# Nanobody variants against a DUF86 domain-containing protein

The target is a DUF86 domain-containing protein: MITAAMLGSIEEAGAAVLTLTEGLEEGELLGSRLTRGEVTRQLGVLAAMLRDLPGSAAQAMPEIDWAGWRGMGIALRNEGPARDEALWFGVRSLVPATLSWLRVYRQSQPELFRFAA

The starting nanobody, numbered sequentially along its chain: EVQLLESGGGEVQPGGSLRLSCAASGFTFSKTFMSWYRQAPGKQREWVSVIFKSGDAWYAESVKGRFTISRDNAKNTLYLQMSSLRAEDTAVYYCAKPPDSSSDPKMYWGQGTLVTVKP

Here is the predicted structure of the unmutated complex.
Amino acid sequence: MITAAMLGSIEEAGAAVLTLTEGLEEGELLGSRLTRGEVTRQLGVLAAMLRDLPGSAAQAMPEIDWAGWRGMGIALRNEGPARDEALWFGVRSLVPATLSWLRVYRQSQPELFRFAA
Amino acid sequence: EVQLLESGGGEVQPGGSLRLSCAASGFTFSKTFMSWYRQAPGKQREWVSVIFKSGDAWYAESVKGRFTISRDNAKNTLYLQMSSLRAEDTAVYYCAKPPDSSSDPKMYWGQGTLVTVKP
């Protein structure tokens, strides 16, 4: 169903963020225009897809930091030091935590991740 | 070794206030954003707030305007000032530190401190 496809895309975008930032410290992320730009784009995609999930799916996954992702979406609108701090929070907290919880939900609620027959 | 120890929980009446503390050790506190989470009885853990190195803070919508996160880098201590407490704020509150490495993405948690808002 549409939820399963959206969750797959969320996992893909999250994995991209982790790959792009593997081994980087904060200064290295923020000092690279290309890496910072692509991480910003991927975090924006993640925030939008999480916002657009059906309410029933969001209710089934309460451990996802929904308010944190809403804050991310707002912070990404404007360049500056606040966005830079949000990027690092996304890389080190929101993305890893979200992907970790999605792995748990795949085991406990596999129906969310299945395409209907 | 990372250690986080929450304190300051207790019982309060609705509308009351509490201040939670989290003593941190085993990492460079001043270079780390820090978070509060809570877990109500029978529910899963939910994010409450984050404070950045700059002192800027984000809050869950359910607590915005009522809770204030702060930090004292000289004392390696994270705080959560809670006011206008409601029954739905009853939970074990945890402070949290982000993972050190992308290869081990586990958050570090304290033992938690119980906050009970009486009916």
């Amino acid at each position: 169903m549409i939820t399963a496809a959206m969750l797959g895309s969320i996992e893909e975008a999250g994995a991209a963020v982790l790959t792009l930032t593997e081994g980087l410290e904060e200064g290295e992320l923020l000092g690279s225009r290309l890496t910072r730009g692509e991480v910003t784009r991927q975090l924006g995609v993640l925030a939008a897809m999480l916002r657009d999930l059906p309410g029933s799916a969001a209710q089934a996954m309460p451990e996802i930091d929904w308010a944190g992702w809403r804050g991310m979406g707002i912070a990404l609108r404007n360049e500056g030091p606040a966005r830079d701090e949000a990027l690092w929070f996304g890389v080190r907290s929101l993305v890893p935590a979200t992907l970790s919880w999605l792995r748990v939900y795949r085991q406990s609620q596999p129906e969310l991740f299945r395409f209907a027959a | 070794e990372v250690q986080l120890l929450e304190s300051g929980g207790g019982e309060v009446q609705p509308g009351g206030s509490l201040r939670l503390s989290c003593a941190a050790s085993g990492f460079t506190f001043s270079k780390t954003f820090m978070s509060w989470y809570r877990q109500a009885p029978g529910k899963q853990r939910e994010w409450v707030s984050v404070i950045f190195k700059s002192g800027d803070a984000w809050y869950a919508e359910s607590v915005k305007g009522r809770f204030t996160i702060s930090r004292d880098n000289a004392k390696n201590t994270l705080y959560l000032q809670m006011s206008s407490l409601r029954a739905e704020d009853t939970a074990v509150y945890y402070c949290a530190k982000p993972p050190d490495s992308s290869s081990d993405p586990k958050m570090y948690w304290g033992q938690g401190t119980l906050v009970t808002v009486k009916p």

All structures and binding changes here are computed predictions rather than measurements.

1. Could Ser35Met + Trp58Asn weaken the interaction with the target? In the binder, Ser35 of CDR1 grazes target Phe89, while Trp58 of CDR2 lies against the target's helical residues Gly71, Met72, Ala75, Ala86 and Phe89. Yes, it is predicted to weaken it greatly, so the starting nanobody remains the parent sequence. The mutant has no reliable bound structure. Losing the broad tryptophan ring is a plausible cause, though methionine may share the blame.

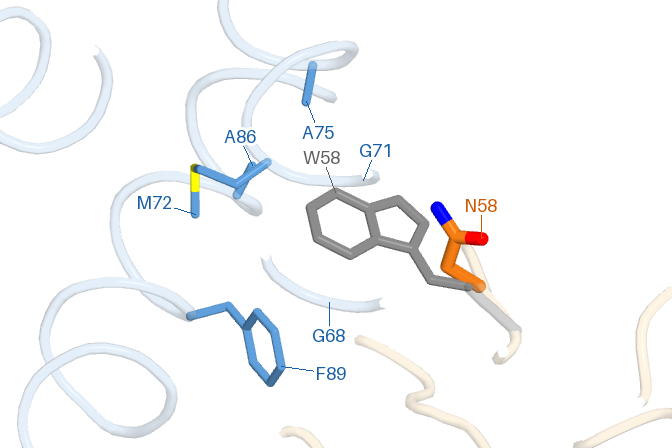
Overlay of Trp58Asn near target Met72, Ala75 and Phe89, with the old side chain gray, the new one orange and target residues blue. Each close-up shows one of several predicted models, with close polar atoms joined by dashes; the discussion ignores those that don't recur across predictions.

2. Is the target predicted to be bound less tightly after Phe52Ile + Pro99Leu? Binder Phe52 in CDR2 rests on target Glu85 and Phe89, and Pro99 in CDR3 just reaches target Arg92. Yes, far less tightly in the prediction, and both edits are dropped. The mutant's placement is uncertain. Branched isoleucine may be a poor substitute for a flat ring, but the two effects cannot be separated.

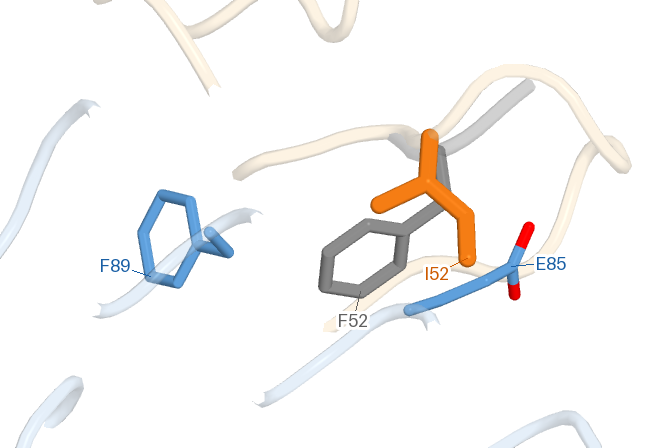
Overlay of Phe52Ile beside target Glu85 and Phe89.

3. Is Val50Phe harmful or helpful to the complex? This CDR2 valine sits against target Phe89. It is predicted to be very harmful, and valine stays. No dependable complex emerges, but the likely trouble is size: a phenyl ring may not fit where a small hydrophobic side chain already meets the target.

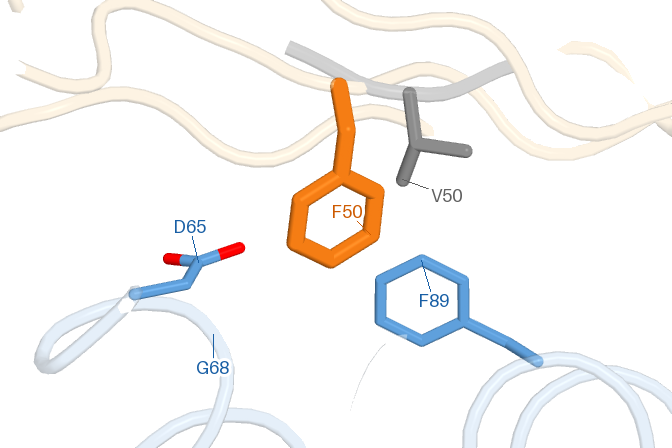
Val50Phe with target Asp65, Gly68 and Phe89.

4. After Phe33Trp + Met107His, does modelled binding go down? Binder Phe33 in CDR1 nestles against target Trp88, Phe89, Arg92 and Ser93, while Met107 in CDR3 brushes that same serine. Yes, predicted binding falls steeply, and the parent sequence stands. The new contacts cannot be assigned. The larger ring may crowd the target helix, although this mutant alone cannot show which edit matters.

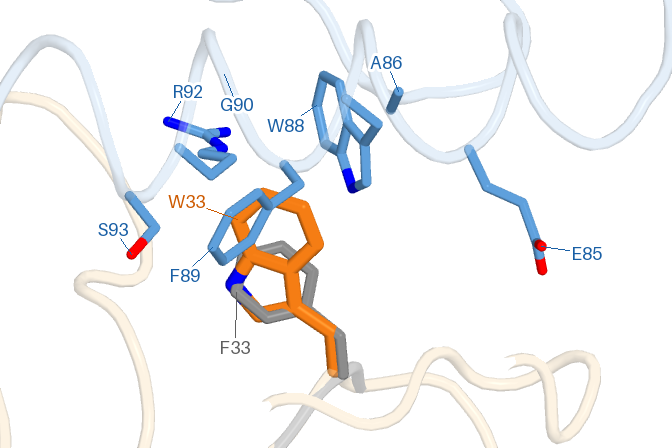
Overlay of Phe33Trp against target Trp88, Phe89, Arg92 and Ser93.

5. Would you expect Trp58Phe to help this binder engage the target? The tryptophan spans the target patch formed by Gly71, Met72, Ala75, Ala86 and Phe89. No, it is expected to hinder engagement severely, so tryptophan is retained. The mutant finds no convincing position. Being aromatic is apparently not enough here, and the patch may need the full area of the indole ring.

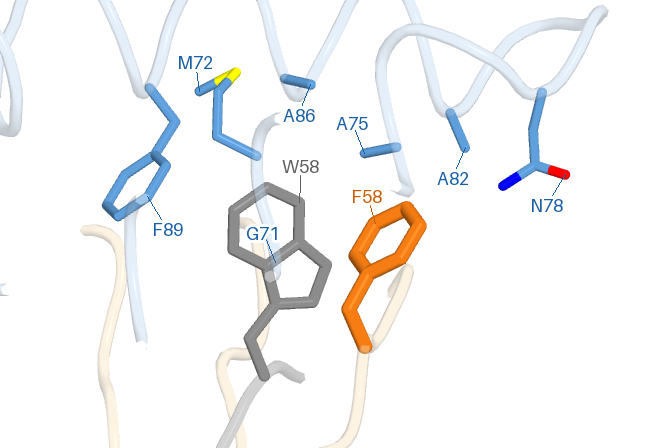
Trp58Phe among target Gly71, Met72, Ala75, Ala86 and Phe89.

6. How does Phe33Gln + Ser102Asp look for binding? Binder Phe33 leans on the target helix around Trp88 and Phe89, and Ser102 in CDR3 lightly meets target Glu22, Gly23 and Arg92. Poor: modelled binding deteriorates sharply, and neither edit is kept. With no trustworthy structure, either explanation remains possible. Glutamine gives up aromatic packing, and aspartate brings negative charge near a target glutamate.

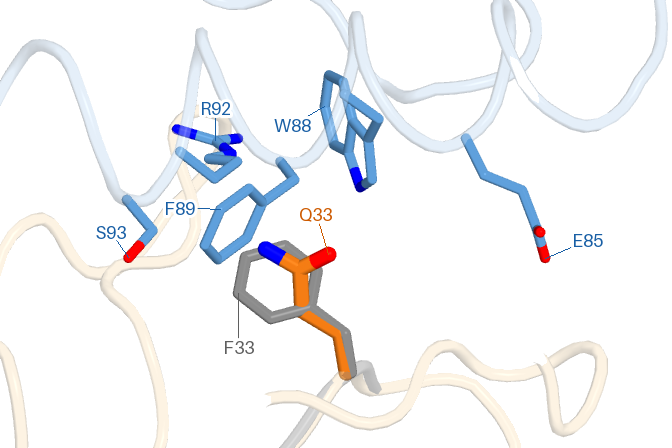
Overlay of Phe33Gln near target Trp88, Phe89 and Arg92.

7. Could Asp56Thr + Met107Lys weaken the interaction? Binder Asp56 in CDR2 lies near the similarly charged target Glu85, and Met107 skims target Ser93. Yes, the prediction is weaker binding, leaving the parent sequence unchanged. The bound arrangement is unresolved. Removing a repulsion sounds useful, so perhaps lysine costs more than that gains, or the aspartate helps shape its own loop.

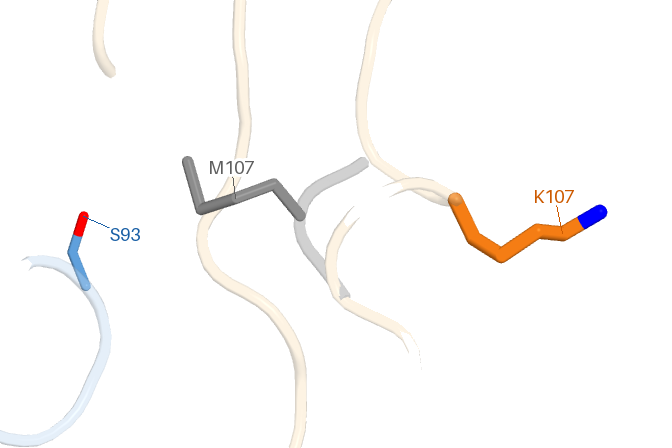
Overlay of Met107Lys beside target Ser93.

8. Is the target expected to be bound less tightly after Phe33Trp alone? The original ring contacts target Trp88, Phe89, Arg92 and Ser93. Yes, it is computed to be bound much less tightly, and phenylalanine stays. Again the binder cannot be placed with confidence. This edit is damaging even without Met107His, which suggests that the site has little room for a larger ring.

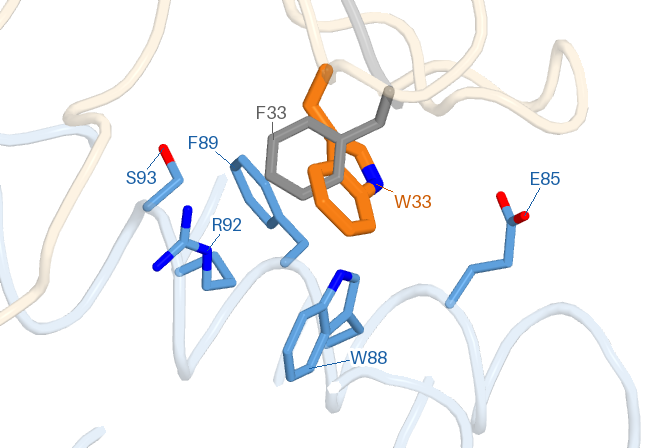
Phe33Trp with target Glu85, Trp88, Phe89, Arg92 and Ser93.

9. Is Phe52Asn + Ser54Lys harmful or helpful to the complex? In CDR2, Phe52 covers target Glu85 and Phe89, while Ser54 hydrogen-bonds to that glutamate through both backbone and side chain. Very harmful, according to the prediction, so the pair is discarded. Lysine could in principle pair with the glutamate, but no reliable structure supports that. Lost ring packing and the lost serine hydroxyl could both contribute.

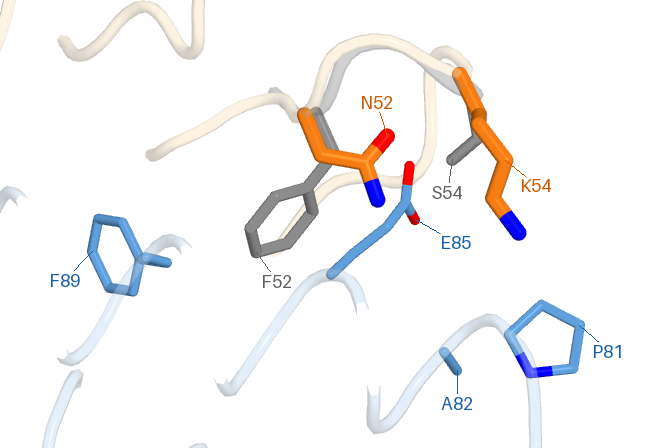
Overlay of Phe52Asn + Ser54Lys near target Pro81, Ala82, Glu85 and Phe89.

10. Would you expect Ser102Glu to help the binder engage? The serine makes only glancing contact with target Glu22, Gly23 and Arg92. No, it is predicted to hinder engagement, and serine remains. Where the glutamate would sit is unclear. It may be too long for the space, or be repelled by the acidic target loop that carries Glu22 and Glu25.

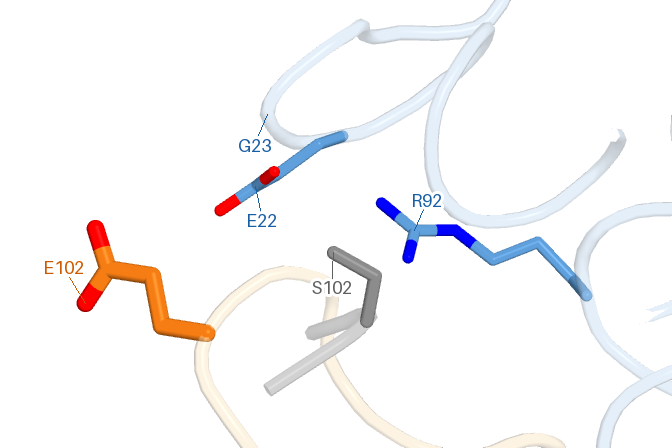
Overlay of Ser102Glu beside target Glu22, Gly23 and Arg92.

11. How does Asp100Arg + Ser101Arg look for binding? In CDR3, Asp100 has no consistent target partner, and Ser101 only grazes target Arg92. Promising: predicted binding improves, and this mutant becomes the parent sequence. Both arginines lie against target Glu25 and form salt bridges with it. Elsewhere, binder Tyr37 gains a hydrogen bond to target Ser93, and binder Pro98 settles against target Arg92. A more positive CDR3 probably complements the acidic loop, though neither edit can be credited separately.

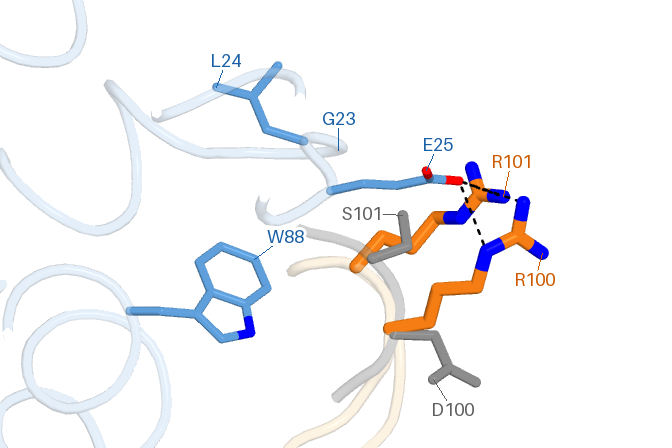
Overlay of Asp100Arg + Ser101Arg with target Gly23, Leu24, Glu25 and Trp88.

12. Could Ser102Ala + Lys106Gly weaken the interaction? Binder Ser102 now touches target Glu22, hydrogen-bonds to the backbone of target Thr21 and Gly23, and uses its own backbone to bond with target Leu24 and Arg92. Lys106, also in CDR3, brushes target Arg92 and Pro96. Unlikely; the pair is predicted to strengthen it, and both edits carry forward. Ala102 keeps the bonds made by its backbone and fits against target Thr21 and Trp88. The Gly106 backbone bonds to target Arg92, and binder Lys53 gains contact with target Glu85. Glycine's flexibility may let the loop approach more closely, but its share is unknown.

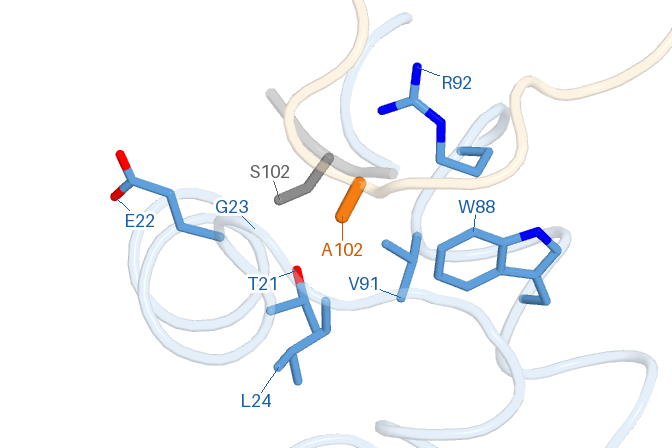
Ser102Ala among target Thr21, Leu24, Trp88 and Arg92.

13. Is the target predicted to be bound less tightly after Ala102Tyr + Ser103His? Binder Ala102 is tucked against target Thr21 and Trp88, and its neighbor Ser103 skims target Gly23. Yes, modelled binding is far weaker, so the parent sequence holds. Tyr102 keeps the backbone bond to target Leu24 but lies against target Leu18 and Arg92, while His103 hardly meets target Gly23. The backbones of binder residues 102 and 104 lose their bonds to target Arg92, and binder Phe52 loses contact with target Ala86. Added bulk probably displaces the loop.

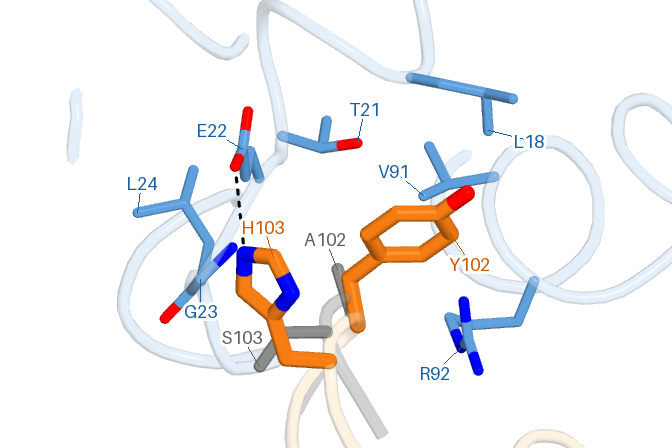
Ala102Tyr + Ser103His with target Leu18, Gly23, Leu24 and Arg92.

14. Is Pro99Gln + Arg100Trp harmful or helpful to the complex? Binder Pro99 rests on target Arg92, and Arg100 forms a salt bridge with target Glu25. The predicted effect is very harmful, and neither edit survives. No credible bound structure results. Trading a charge pair for a bulky neutral ring is a likely cost, though glutamine may also disturb the loop.

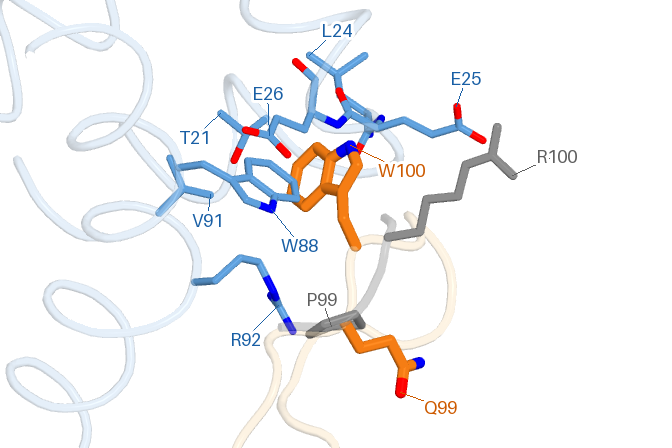
Overlay of Pro99Gln + Arg100Trp near target Glu25, Trp88 and Arg92.

15. After Phe33Thr, does predicted binding go down? In the current parent sequence, this ring sits against target Trp88 and Phe89. Yes, computed binding drops a long way, and phenylalanine is kept. The mutant's contacts are uncertain, but threonine probably cannot cover those aromatic residues. Since tryptophan also fares badly, the site seems to need a closely matched shape.

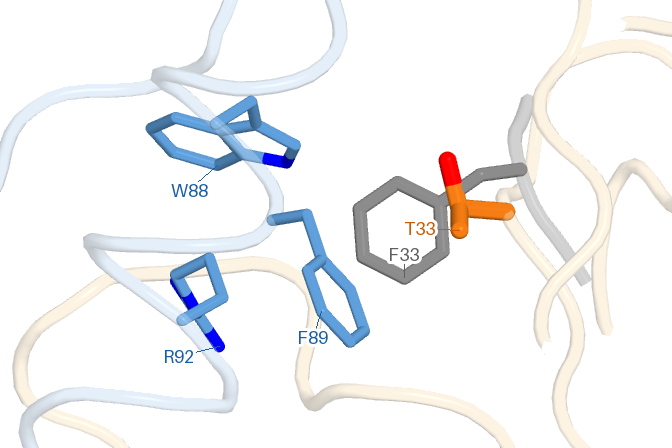
Phe33Thr beside target Trp88, Phe89 and Arg92.

16. Would you expect Ala102Ser + Pro105Ile to help the binder engage? Binder Ala102 contacts target Thr21 and Trp88 and bonds through its backbone to target Leu24 and Arg92. Pro105 in CDR3 just reaches that arginine. Yes, it is expected to help, and both edits join the parent sequence. The restored serine keeps those bonds, leans on target Arg92 and adds hydrogen bonds to the backbone of target Thr21, Gly23 and Leu24. Ile105 has no lasting target contact. The gain could come from the hydroxyl or from freeing the loop of a proline.

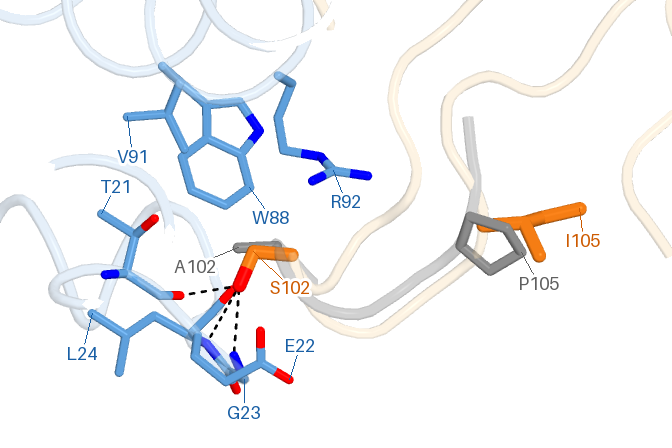
Ala102Ser + Pro105Ile with target Thr21, Gly23, Leu24 and Arg92.

17. How does Lys53Asn + Trp58Ser look for binding? In CDR2, Lys53 forms a salt bridge with target Glu26, and Trp58 covers target Gly68, Gly71, Met72, Ala75, Ala86 and Phe89. Poor: predicted binding deteriorates greatly, and the pair is rejected. The mutant has no well-defined placement. It gives up both a charge pair and a broad hydrophobic contact, and the earlier Trp58Phe result suggests that losing tryptophan could be enough.

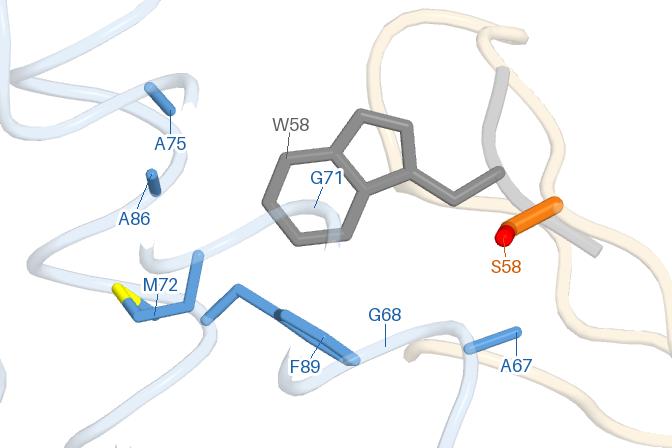
Trp58Ser among target Gly68, Gly71, Met72, Ala75 and Phe89.

18. Could Pro99Ser weaken the interaction? This CDR3 proline lies against target Arg92. Unlikely; it is predicted to strengthen it, and the mutant becomes the parent sequence. Ser99 hydrogen-bonds to that arginine through both backbone and side chain. Binder Arg101 gains a backbone bond to it too, along with contact with target Gly23, and binder Ser103 meets target Glu22. In exchange, binder Ser102 and Asp104 lose their backbone bonds to target Arg92, and binder Phe52 leaves target Ala86. A small, flexible, polar residue seems to let the loop rearrange favorably.

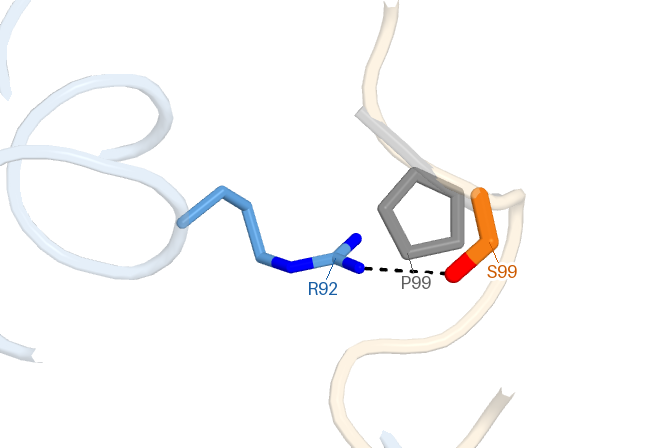
Pro99Ser beside target Arg92.

19. Is the target expected to be bound less tightly after Ser54Tyr? This CDR2 serine hydrogen-bonds to target Glu85 through its backbone and hydroxyl. No, about equally tightly in the prediction, and the parent sequence keeps serine. Tyrosine lies against the glutamate instead of bonding to it, so the added packing may roughly offset the lost hydrogen bonds.

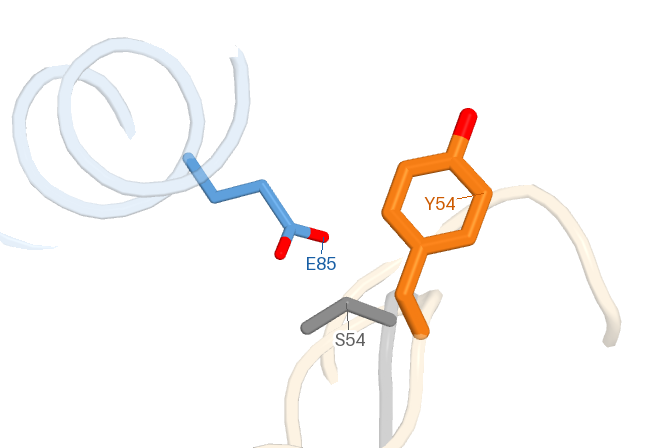
Ser54Tyr beside target Glu85.

The best design overall is mutant 18, whose predicted binding is far better than the starting nanobody's and whose interface is confidently modelled. It carries Pro99Ser + Asp100Arg + Ser101Arg + Pro105Ile + Lys106Gly.

Its sequence: EVQLLESGGGEVQPGGSLRLSCAASGFTFSKTFMSWYRQAPGKQREWVSVIFKSGDAWYAESVKGRFTISRDNAKNTLYLQMSSLRAEDTAVYYCAKPSRRSSDIGMYWGQGTLVTVKP

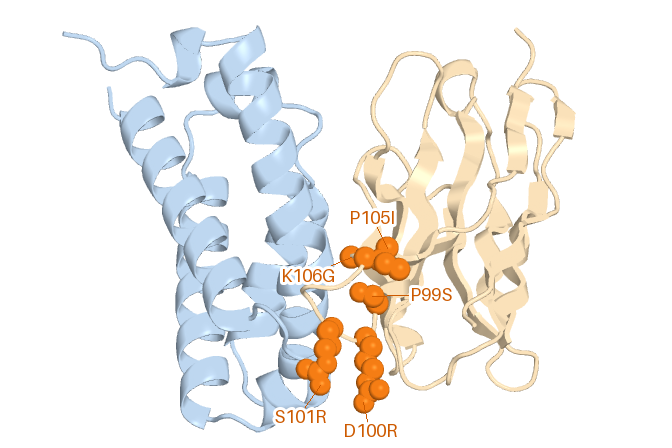
The whole final complex, with the target pale blue, the binder pale orange and side chains that differ from the start as orange spheres.

What does this target want from a binder? The predictions favor a closely fitted hydrophobic surface around target Phe89: phenylalanine at binder position 33, compact valine at 50, tryptophan at 58 and probably phenylalanine at 52, which changes only in paired edits. Framework Trp47 adds to that surface. Around it, binder Tyr37 bonds to target Ser93, and binder Lys53 and Glu61 pair with target Glu26 and Arg70, respectively. Position 54 accepts serine or tyrosine.

In CDR3, the predictions favor arginines at 100 and 101 facing target Glu25, serine at 99 bonding to target Arg92, and a small serine or alanine at 102 against the target loop. Ile105 and Gly106 belong to favorable pairs, with their individual value untested. The changes to avoid are resizing the rings at 33 and 58, enlarging 50, and placing an acidic or, probably, a bulky side chain at 102.